A nanobody against a pectinesterase inhibitor domain

The surface our nanobody covers is helical, with many acidic and basic side chains and a few hydrophobic ones among them. It belongs to a pectinesterase inhibitor domain-containing protein from the Asteraceae. Every structure and binding outcome here is computed, not measured.

The target: MANDRSLEADLKGLTLILLDVIKDKGYTTLKKVKSLNKTNPEWSEPLHECNFQYKAVVDDDVPKAIKGVNERRYELARDGMMDTTIKSQACDEGFMRRSLPLPLTELNTVVHNLAYLTINFVGLL

The starting nanobody: QVQLVESGGALVQPGGSLRLSCAASGFTVSTNDMRWYRQAPGKEREWVAGMLKYTGLTSYEDSVKGRFTISRDDARNTVYLQMNSLKPEDTAVYYCNVITGGNYWGQGTQVTVSS

In silico complex, binder last:
């Protein structure tokens, strides 16, 4: 019969898997930003903003959240993933403000939703 | 009680220079990614520059690259935007921004480039 320590270990493991998936999707998004910038130089401004936001996700938010989970500093994990939700939205909003197509919205939505799911899992720890 | 206060905006002639400051409180600039945006009258806000916390990696919007430099002073908890070779199209209210558990903006500082 599972106990609180067994459930916590399972939730921690699932949370770390989610963070790895967010990092992978962040790198995928960065690759797509570079490809779009080559083929659509007129989108340079919103693409540069997206590039900055996703570099911050993969280099800063995800490592902060992993550290938070591993060290039982759950505020760090929650803050890192909340910041990720804001940054993924900011990437789409740069295109929306310019009345442009949203070429990254599928990836932005996946990252956004995974980050919110991660916040919910952290809340159970 | 995250707070950002921009200063240093002024009226300058084309080709001039300014350094904007963003004094931060309620968080530490060295542990957060910092950004400058600007908004010209009647236009949408646009991203100008950013600095990543760990690497200090900087990036810039194309129209300011080579002319503007983002930097920080960790001891003063302050971010700067050094603006050189200013042009009339740089006229805007400049805002600093941090995303740290929420999305926070300063009140802005007016830069006017006019002959």
């Amino acid at each position: 019969m599972a106990n609180d320590r067994s459930l916590e270990a399972d939730l921690k493991g699932l949370t770390l898997i989610l963070l790895d998936v967010i990092k992978d999707k962040g790198y995928t998004t960065l690759k797509k930003v570079k490809s779009l910038n080559k083929t659509n130089p007129e989108w340079s401004e919103p693409l540069h903003e997206c590039n900055f936001q996703y570099k911050a996700v993969v280099d800063d938010d995800v490592p902060k959240a992993i550290k938070g989970v591993n060290e039982r500093r759950y505020e760090l994990a929650r803050d890192g993933m909340m910041d990720t939700t804001i940054k993924s939205q900011a990437c789409d909003e740069g295109f929306m403000r310019r009345s442009l197509p949203l070429p990254l919205t599928e990836l932005n939505t996946v990252v956004h939703n995974l980050a919110y799911l991660t916040i919910n899992f952290v809340g159970l720890l | 009680q995250v707070q950002l206060v921009e200063s240093g905006g002024a009226l300058v002639q084309p080709g001039g220079s300014l350094r904007l400051s963003c004094a931060a409180s309620g968080f530490t600039v060295s542990t957060n990614d910092m950004r400058w945006y600007r908004q010209a009258p009647g236009k949408e806000r646009e991203w100008v520059a950013g600095m990543l916390k760990y690497t200090g990696l900087t990036s810039y919007e194309d129209s300011v690259k080579g002319r503007f430099t983002i930097s920080r002073d960790d001891a003063r908890n302050t971010v700067y935007l050094q603006m050189n070779s200013l042009k009339p199209e740089d006229t805007a209210v400049y805002y600093c921004n941090v995303i740290t558990g929420g999305n926070y903006w300063g009140q802005g500082t007016q830069v006017t480039v006019s002959s």

Residues are numbered sequentially along each chain, without an antibody numbering scheme. All mutations are in the nanobody, and each mutant is compared with the parent sequence, the best design up to that point.

Problem: Thr31 and Asn32 in CDR1 and Asn103 in CDR3 have no steady hold on the target. What does Thr31→Ile/Asn32→His/Asn103→Asp do?

Solution: It is predicted to weaken binding greatly. The mutant has no reliable pose, and we cannot single out one mutation as the cause.

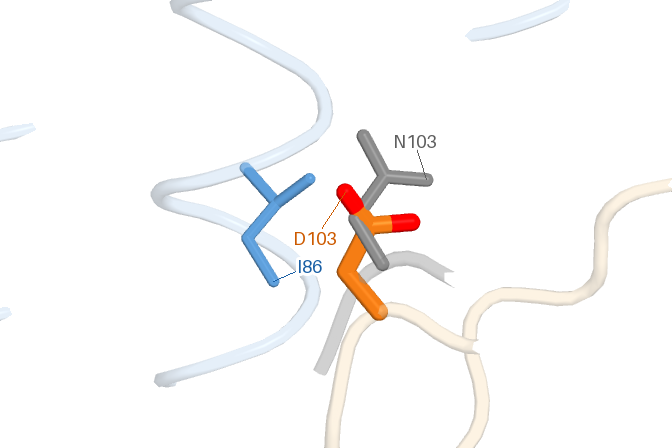
Asn103→Asp near the target's Ile86, with the old side chain gray, the new one orange and target residues blue. Only one of the repeated predictions is pictured each time, with dashes for its possible hydrogen bonds; the text follows the consensus of the predictions, so the two can differ.

Problem: Gly50 in CDR2 makes no lasting target contact. What follows from adding a methyl group with Gly50→Ala?

Solution: The change is predicted to weaken binding sharply, leaving the placement uncertain. Glycine may allow a backbone shape or tight fit that alanine cannot.

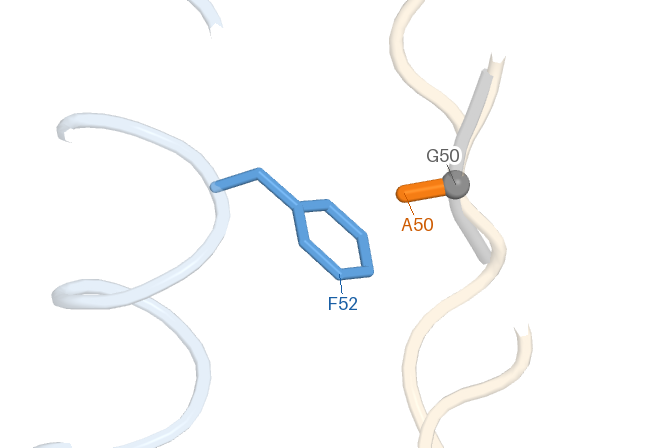
Gly50→Ala, overlaid on the parent's pose, with the target's Phe52.

Problem: Lys53 in CDR2 also lacks a steady partner. How does Lys53→His fare?

Solution: It is predicted to weaken binding severely, and no convincing complex forms. Losing a positive charge might matter against so many acidic residues, but no contact demonstrates this.

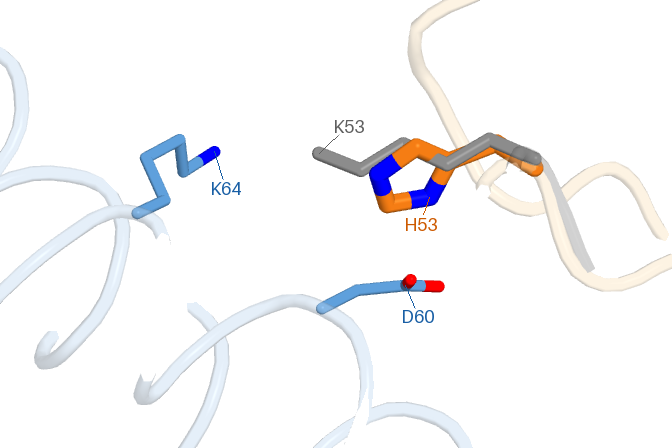
Lys53→His, overlaid on the parent's pose, with the target's Asp60 and Lys64.

Problem: Ile99 in CDR3 has no consistent contact. What happens with its isomer, in Ile99→Leu?

Solution: Even this is predicted to weaken binding greatly, with no dependable pose. Isoleucine's branch next to the backbone may help shape the loop.

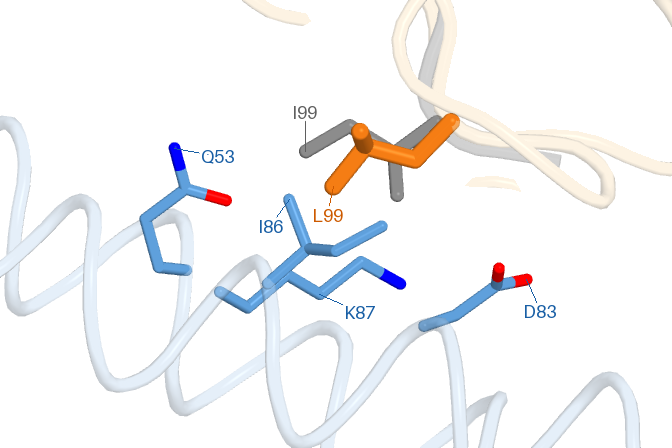
Ile99→Leu, overlaid on the parent's pose, with the target's Gln53, Asp83, Ile86 and Lys87.

Problem: Ser59 in CDR2 touches nothing steadily. What comes of Ser59→Tyr?

Solution: This mutation is predicted to strengthen binding and enters the parent sequence. Tyr59 packs against the target's Phe52 and Lys55 and hydrogen-bonds to its Asp59. The pose shifts, so the nanobody's Arg35 forms a salt bridge with the target's Glu49, while its Leu52 meets the target's Asp59 and Asp60. The ring probably reaches a surface that serine is too short to cover.

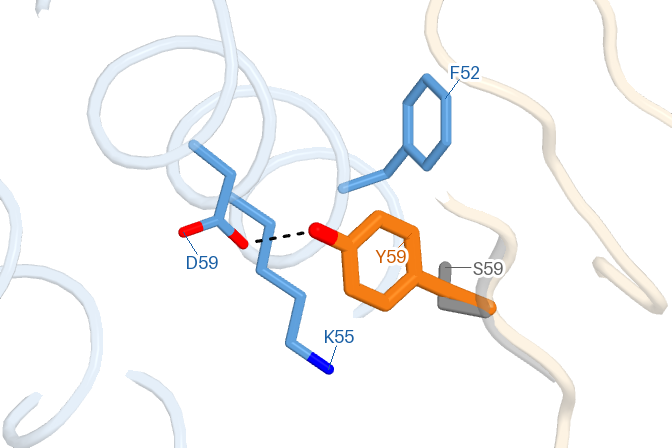
Ser59→Tyr with the target's Phe52, Lys55 and Asp59, the old binder overlaid on the new pose.

Problem: Tyr54 in CDR2 now rests on the target's Asp60 and Lys64, with a backbone hydrogen bond to Asp60. What is the effect of Tyr54→Arg?

Solution: It is predicted to weaken binding. The nanobody adopts a different pose in which Arg54 has no steady partner, and perhaps nothing makes up for the lost contacts.

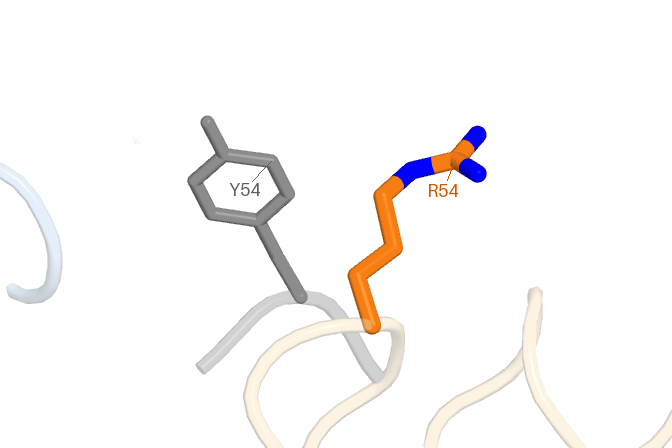
Tyr54→Arg, with the old binder overlaid on the new pose.

Problem: The nanobody's Lys53 forms a salt bridge with the target's Asp83, close to the like charges of its Lys64 and Lys87. What about Lys53→Arg?

Solution: Although the charge is kept, the swap is predicted to weaken binding greatly, and no pose is trustworthy. With histidine also disfavored, lysine's slender shape may matter as well as its charge.

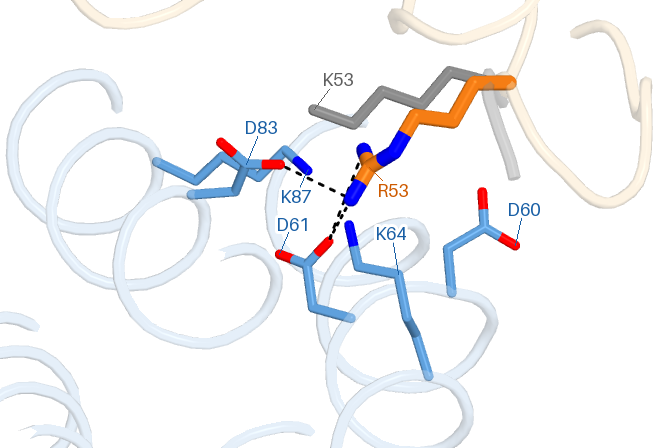
Lys53→Arg with the target's Asp60, Asp61, Lys64, Asp83 and Lys87.

Problem: Tyr54 still touches the target's Asp60 and Lys64, Leu57 in CDR2 lies against the target's Asp59, and Thr100 in CDR3 has no steady contact. What does Tyr54→His/Leu57→Glu/Thr100→Ile do?

Solution: The combination is predicted to strengthen binding greatly, and all three mutations are carried forward. Yet His54 and Glu57 make no steady contacts, and Ile100 only grazes the target's Asp83. The pose shifts again. The nanobody's Arg35 trades its salt bridge for a hydrogen bond to the target's Gln53, and its Leu52 leaves the target's Asp59 and Asp60. Its Asp33 settles on the target's Ala56, near the like-charged Asp61. The gain may come from this reseating, but no single mutation can take the credit.

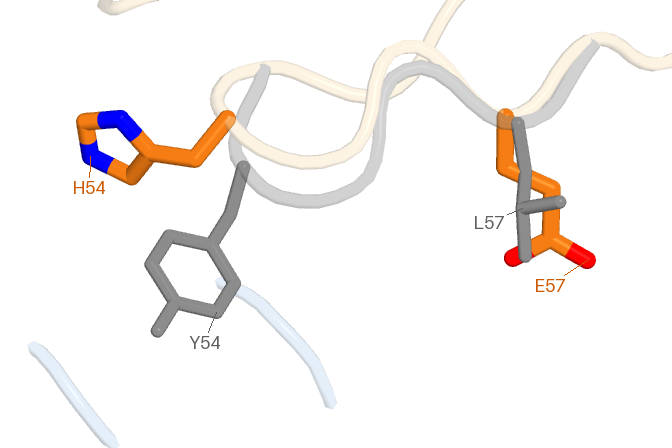
Tyr54→His/Leu57→Glu, with the old binder overlaid on the new pose.

Problem: The nanobody's Tyr59 packs against the target's Phe52 and Lys55. How does Tyr59→Thr compare?

Solution: It is predicted to weaken binding by a wide margin. Thr59 merely brushes the target's Phe52, and the nanobody's Asp33 loses its contact with the target's Ala56 and its salt bridge to Lys87. A new salt bridge from Glu57 to the target's Lys55 and a backbone hydrogen bond from Gly102 to the target's Asp83 do not compensate. Like serine, threonine seems too small here.

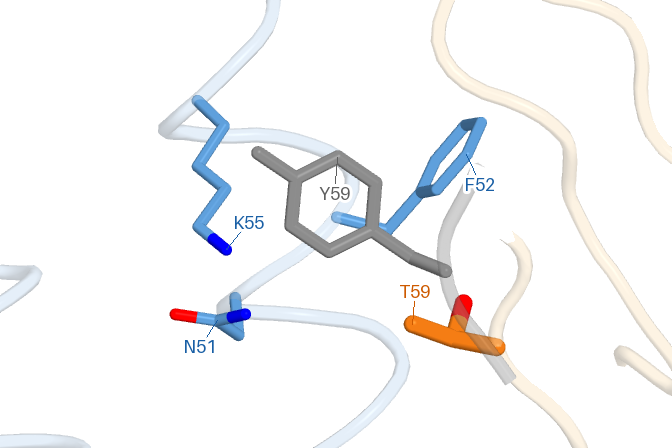
Tyr59→Thr with the target's Asn51, Phe52 and Lys55.

Problem: Asp33 in CDR1 touches the target's Phe52 and Ala56 and pairs with its Lys87, close to its acidic Asp60 and Asp61. The nanobody's Leu52 contacts the target's Phe52, Lys55 and Ala56, and its Asn103 the target's Ile86. What results from Asp33→Ile/Leu52→Phe/Asn103→Asp?

Solution: Together they are predicted to weaken binding drastically, with no credible pose. A lost salt bridge, crowding or the added charge could each contribute.

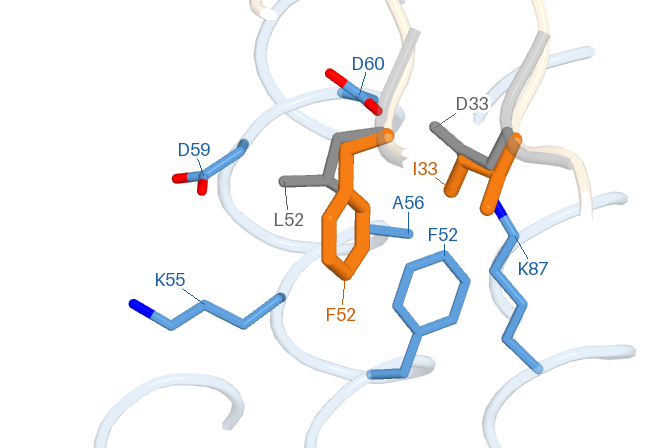
Asp33→Ile/Leu52→Phe, overlaid on the parent's pose, with the target's Phe52, Lys55, Ala56 and Lys87.

Problem: Asp33 has both an attractive neighbor in the target's Lys87 and repulsive ones in its Asp60 and Asp61. What happens with Asp33→Tyr alone?

Solution: This too is predicted to weaken binding greatly, and the placement becomes uncertain. The salt bridge may be worth more than the repulsion costs, or the ring may not fit.

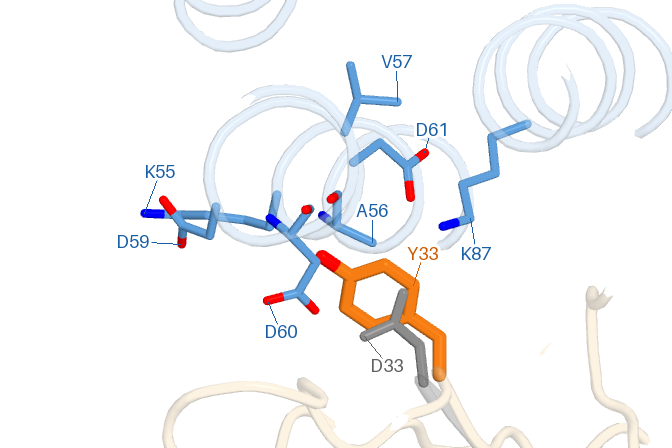
Asp33→Tyr, overlaid on the parent's pose, with the target's Ala56, Asp60, Asp61 and Lys87.

Problem: In CDR3, Ile99 now packs against the target's Asp83, Ile86 and Lys87. Gly101 makes a backbone hydrogen bond to that Asp83, and Asn103 touches that Ile86. How does Ile99→Thr/Gly101→Ala/Asn103→Asp fare?

Solution: The mutant is predicted to weaken binding severely and finds no settled pose. Asn103→Asp has now appeared in three disfavored mutants, but never alone, so its own effect is unknown.

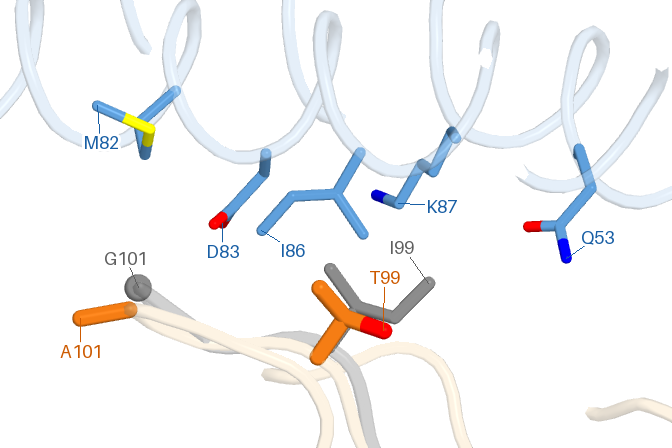
Ile99→Thr/Gly101→Ala, overlaid on the parent's pose, with the target's Met82, Asp83, Ile86 and Lys87.

Problem: Gly101 holds the target's Asp83 through its backbone alone. What does a side chain do, in Gly101→Leu?

Solution: It is predicted to weaken binding greatly. Leu101 keeps the hydrogen bond and touches the target's Asp79, while the framework's Asp62 loses its packing on the target's His48. A greasy group may be a poor neighbor for a carboxylate.

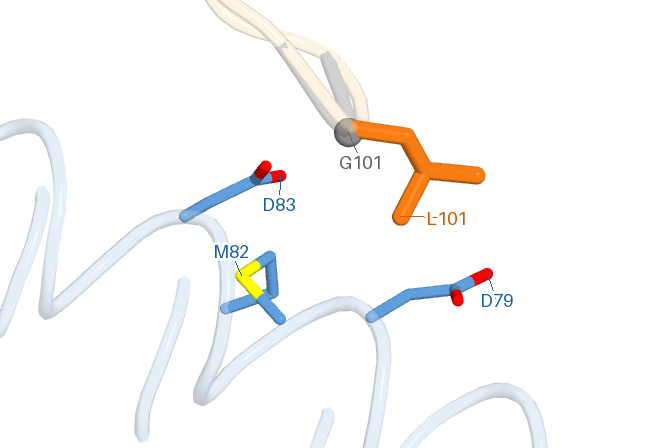
Gly101→Leu with the target's Asp79, Met82 and Asp83.

Problem: Ile99 lies against the target's Asp83, Ile86 and Lys87. What is the effect of Ile99→Ser?

Solution: The substitution is predicted to weaken binding sharply, without a reliable pose. Serine probably leaves a gap, and the earlier leucine result suggests that shape counts along with hydrophobic bulk.

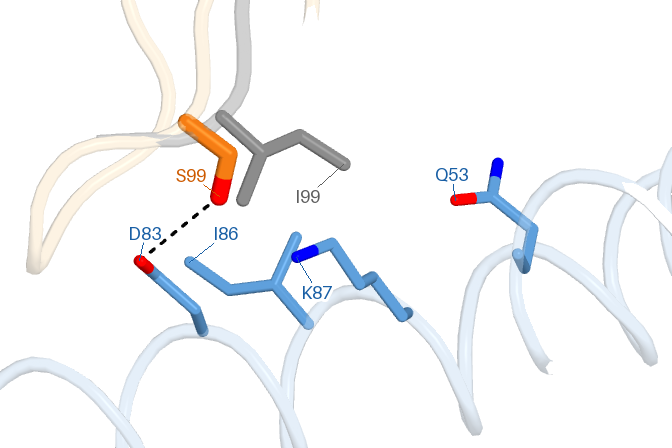
Ile99→Ser with the target's Gln53, Asp83, Ile86 and Lys87.

Problem: Return to Gly101 and its backbone bond to the target's Asp83. What comes of Gly101→Arg?

Solution: Arginine is predicted to strengthen binding and joins the parent sequence. It keeps the bond and packs along the target's Asp79 and Met82, despite the target's Arg78 nearby. In the framework, Arg45 gains a backbone hydrogen bond to the target's Arg98, Glu46 packs on the target's Glu45, and Trp47 bonds to that glutamate through its backbone. The nanobody's Glu61 escapes repulsion from it, while Asp62 loses its packing on the target's His48. A long, flexible, positive side chain plausibly suits this acidic spot better than leucine.

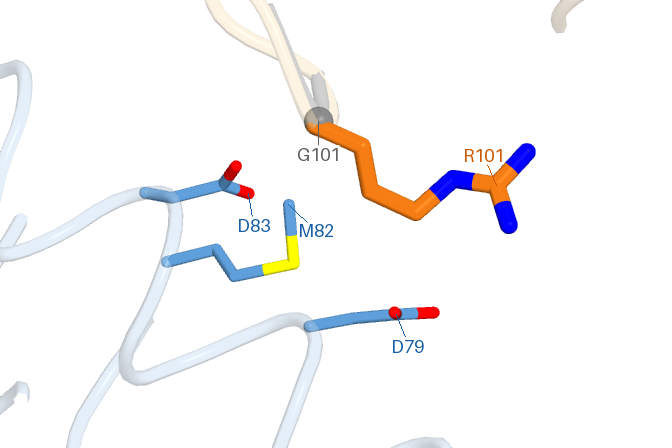
Gly101→Arg with the target's Asp79, Met82 and Asp83.

Problem: Arg101 lies along the target's Asp79 and Met82, near its Arg78, and bonds to its Asp83. How does Arg101→Trp compare?

Solution: Tryptophan is predicted to weaken binding greatly, and no convincing pose remains. Bulk alone seems insufficient, since this rigid ring has neither arginine's flexibility nor its charge.

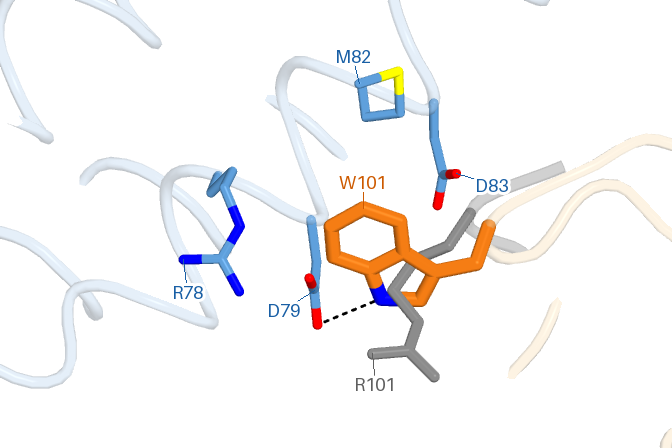
Arg101→Trp with the target's Arg78, Asp79, Met82 and Asp83.

Problem: Arg101 has the target's basic Arg78 and acidic Asp79 as neighbors. What does reversing its charge with Arg101→Asp do?

Solution: The reversal is predicted to weaken binding severely. Asp101 retains the backbone bond but loses the packing and sits near the like charge of the target's Asp79. The nanobody's Glu46 and Trp47 also lose those contacts with the target's Glu45. The acidic neighbor apparently matters more than the basic one.

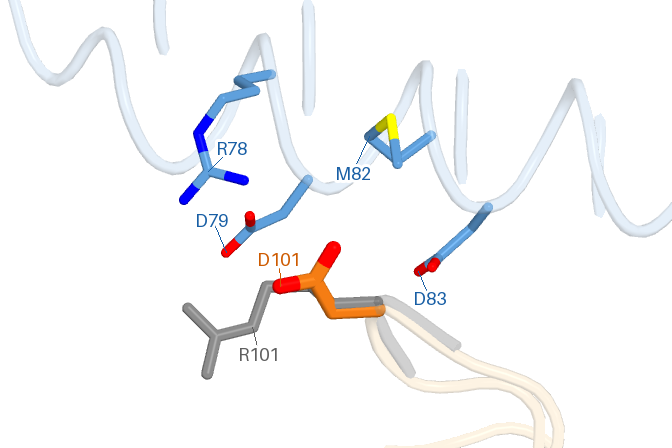
Arg101→Asp with the target's Arg78, Asp79, Met82 and Asp83.

Problem: Leu52 in CDR2 packs against the target's Phe52, Lys55 and Ala56. What happens with Leu52→Gln?

Solution: It is predicted to weaken binding greatly, leaving no dependable pose. A polar amide probably fits this largely nonpolar contact poorly.

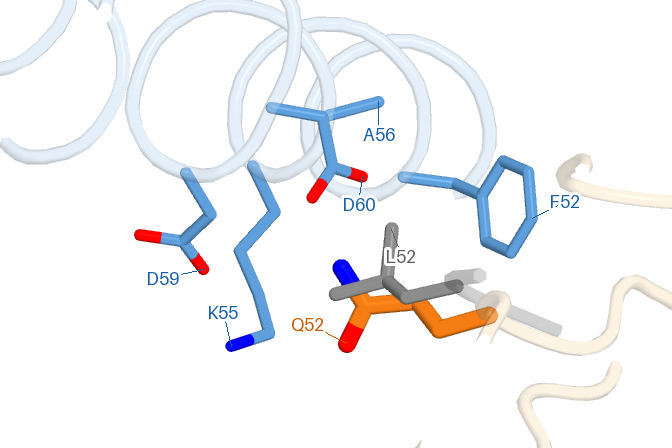
Leu52→Gln with the target's Phe52, Lys55, Ala56, Asp59 and Asp60.

The best design carries Tyr54→His/Leu57→Glu/Ser59→Tyr/Thr100→Ile/Gly101→Arg. It has a confidently modelled interface and is predicted to bind far more strongly than the starting nanobody.

Its sequence: QVQLVESGGALVQPGGSLRLSCAASGFTVSTNDMRWYRQAPGKEREWVAGMLKHTGETYYEDSVKGRFTISRDDARNTVYLQMNSLKPEDTAVYYCNVIIRGNYWGQGTQVTVSS

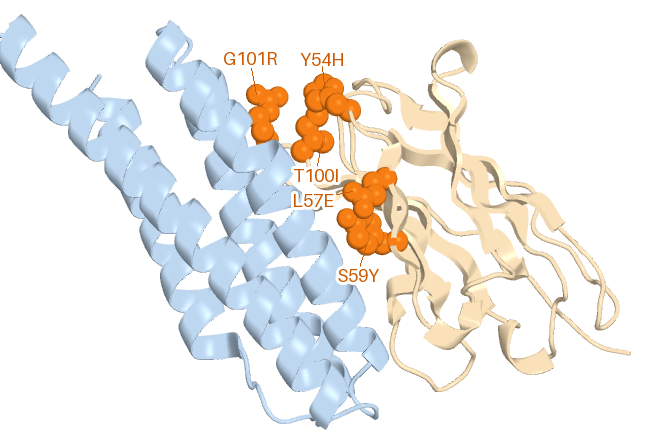
The final complex, target pale blue and nanobody pale orange, with side chains that differ from the start as orange spheres.

What does this target want? The predictions favor covering its Phe52 and neighboring Lys55 and Ala56 with an aromatic ring at nanobody position 59 and leucine at 52. They favor aspartate at 33 to pair with the target's Lys87, lysine at 53 against its Asp60, and glycine at 50. In CDR3 they favor isoleucine at 99 against the target's Ile86, and a long positive side chain at 101 along its Asp79 and Met82.

The modelled interface also relies on residues never varied here. The nanobody's Arg35 and Tyr37 hydrogen-bond to the target's Gln53, and its Trp47 covers the target's His48, Glu49 and Phe52. The mutations at 54, 57 and 100 are favored only as a set.

The predictions argue against small residues at 59, polar ones at 52 or 99, tyrosine at 33, and greasy or acidic side chains at 101. Even conservative swaps at 50, 53 and 99 were disfavored in the parents where they were tried.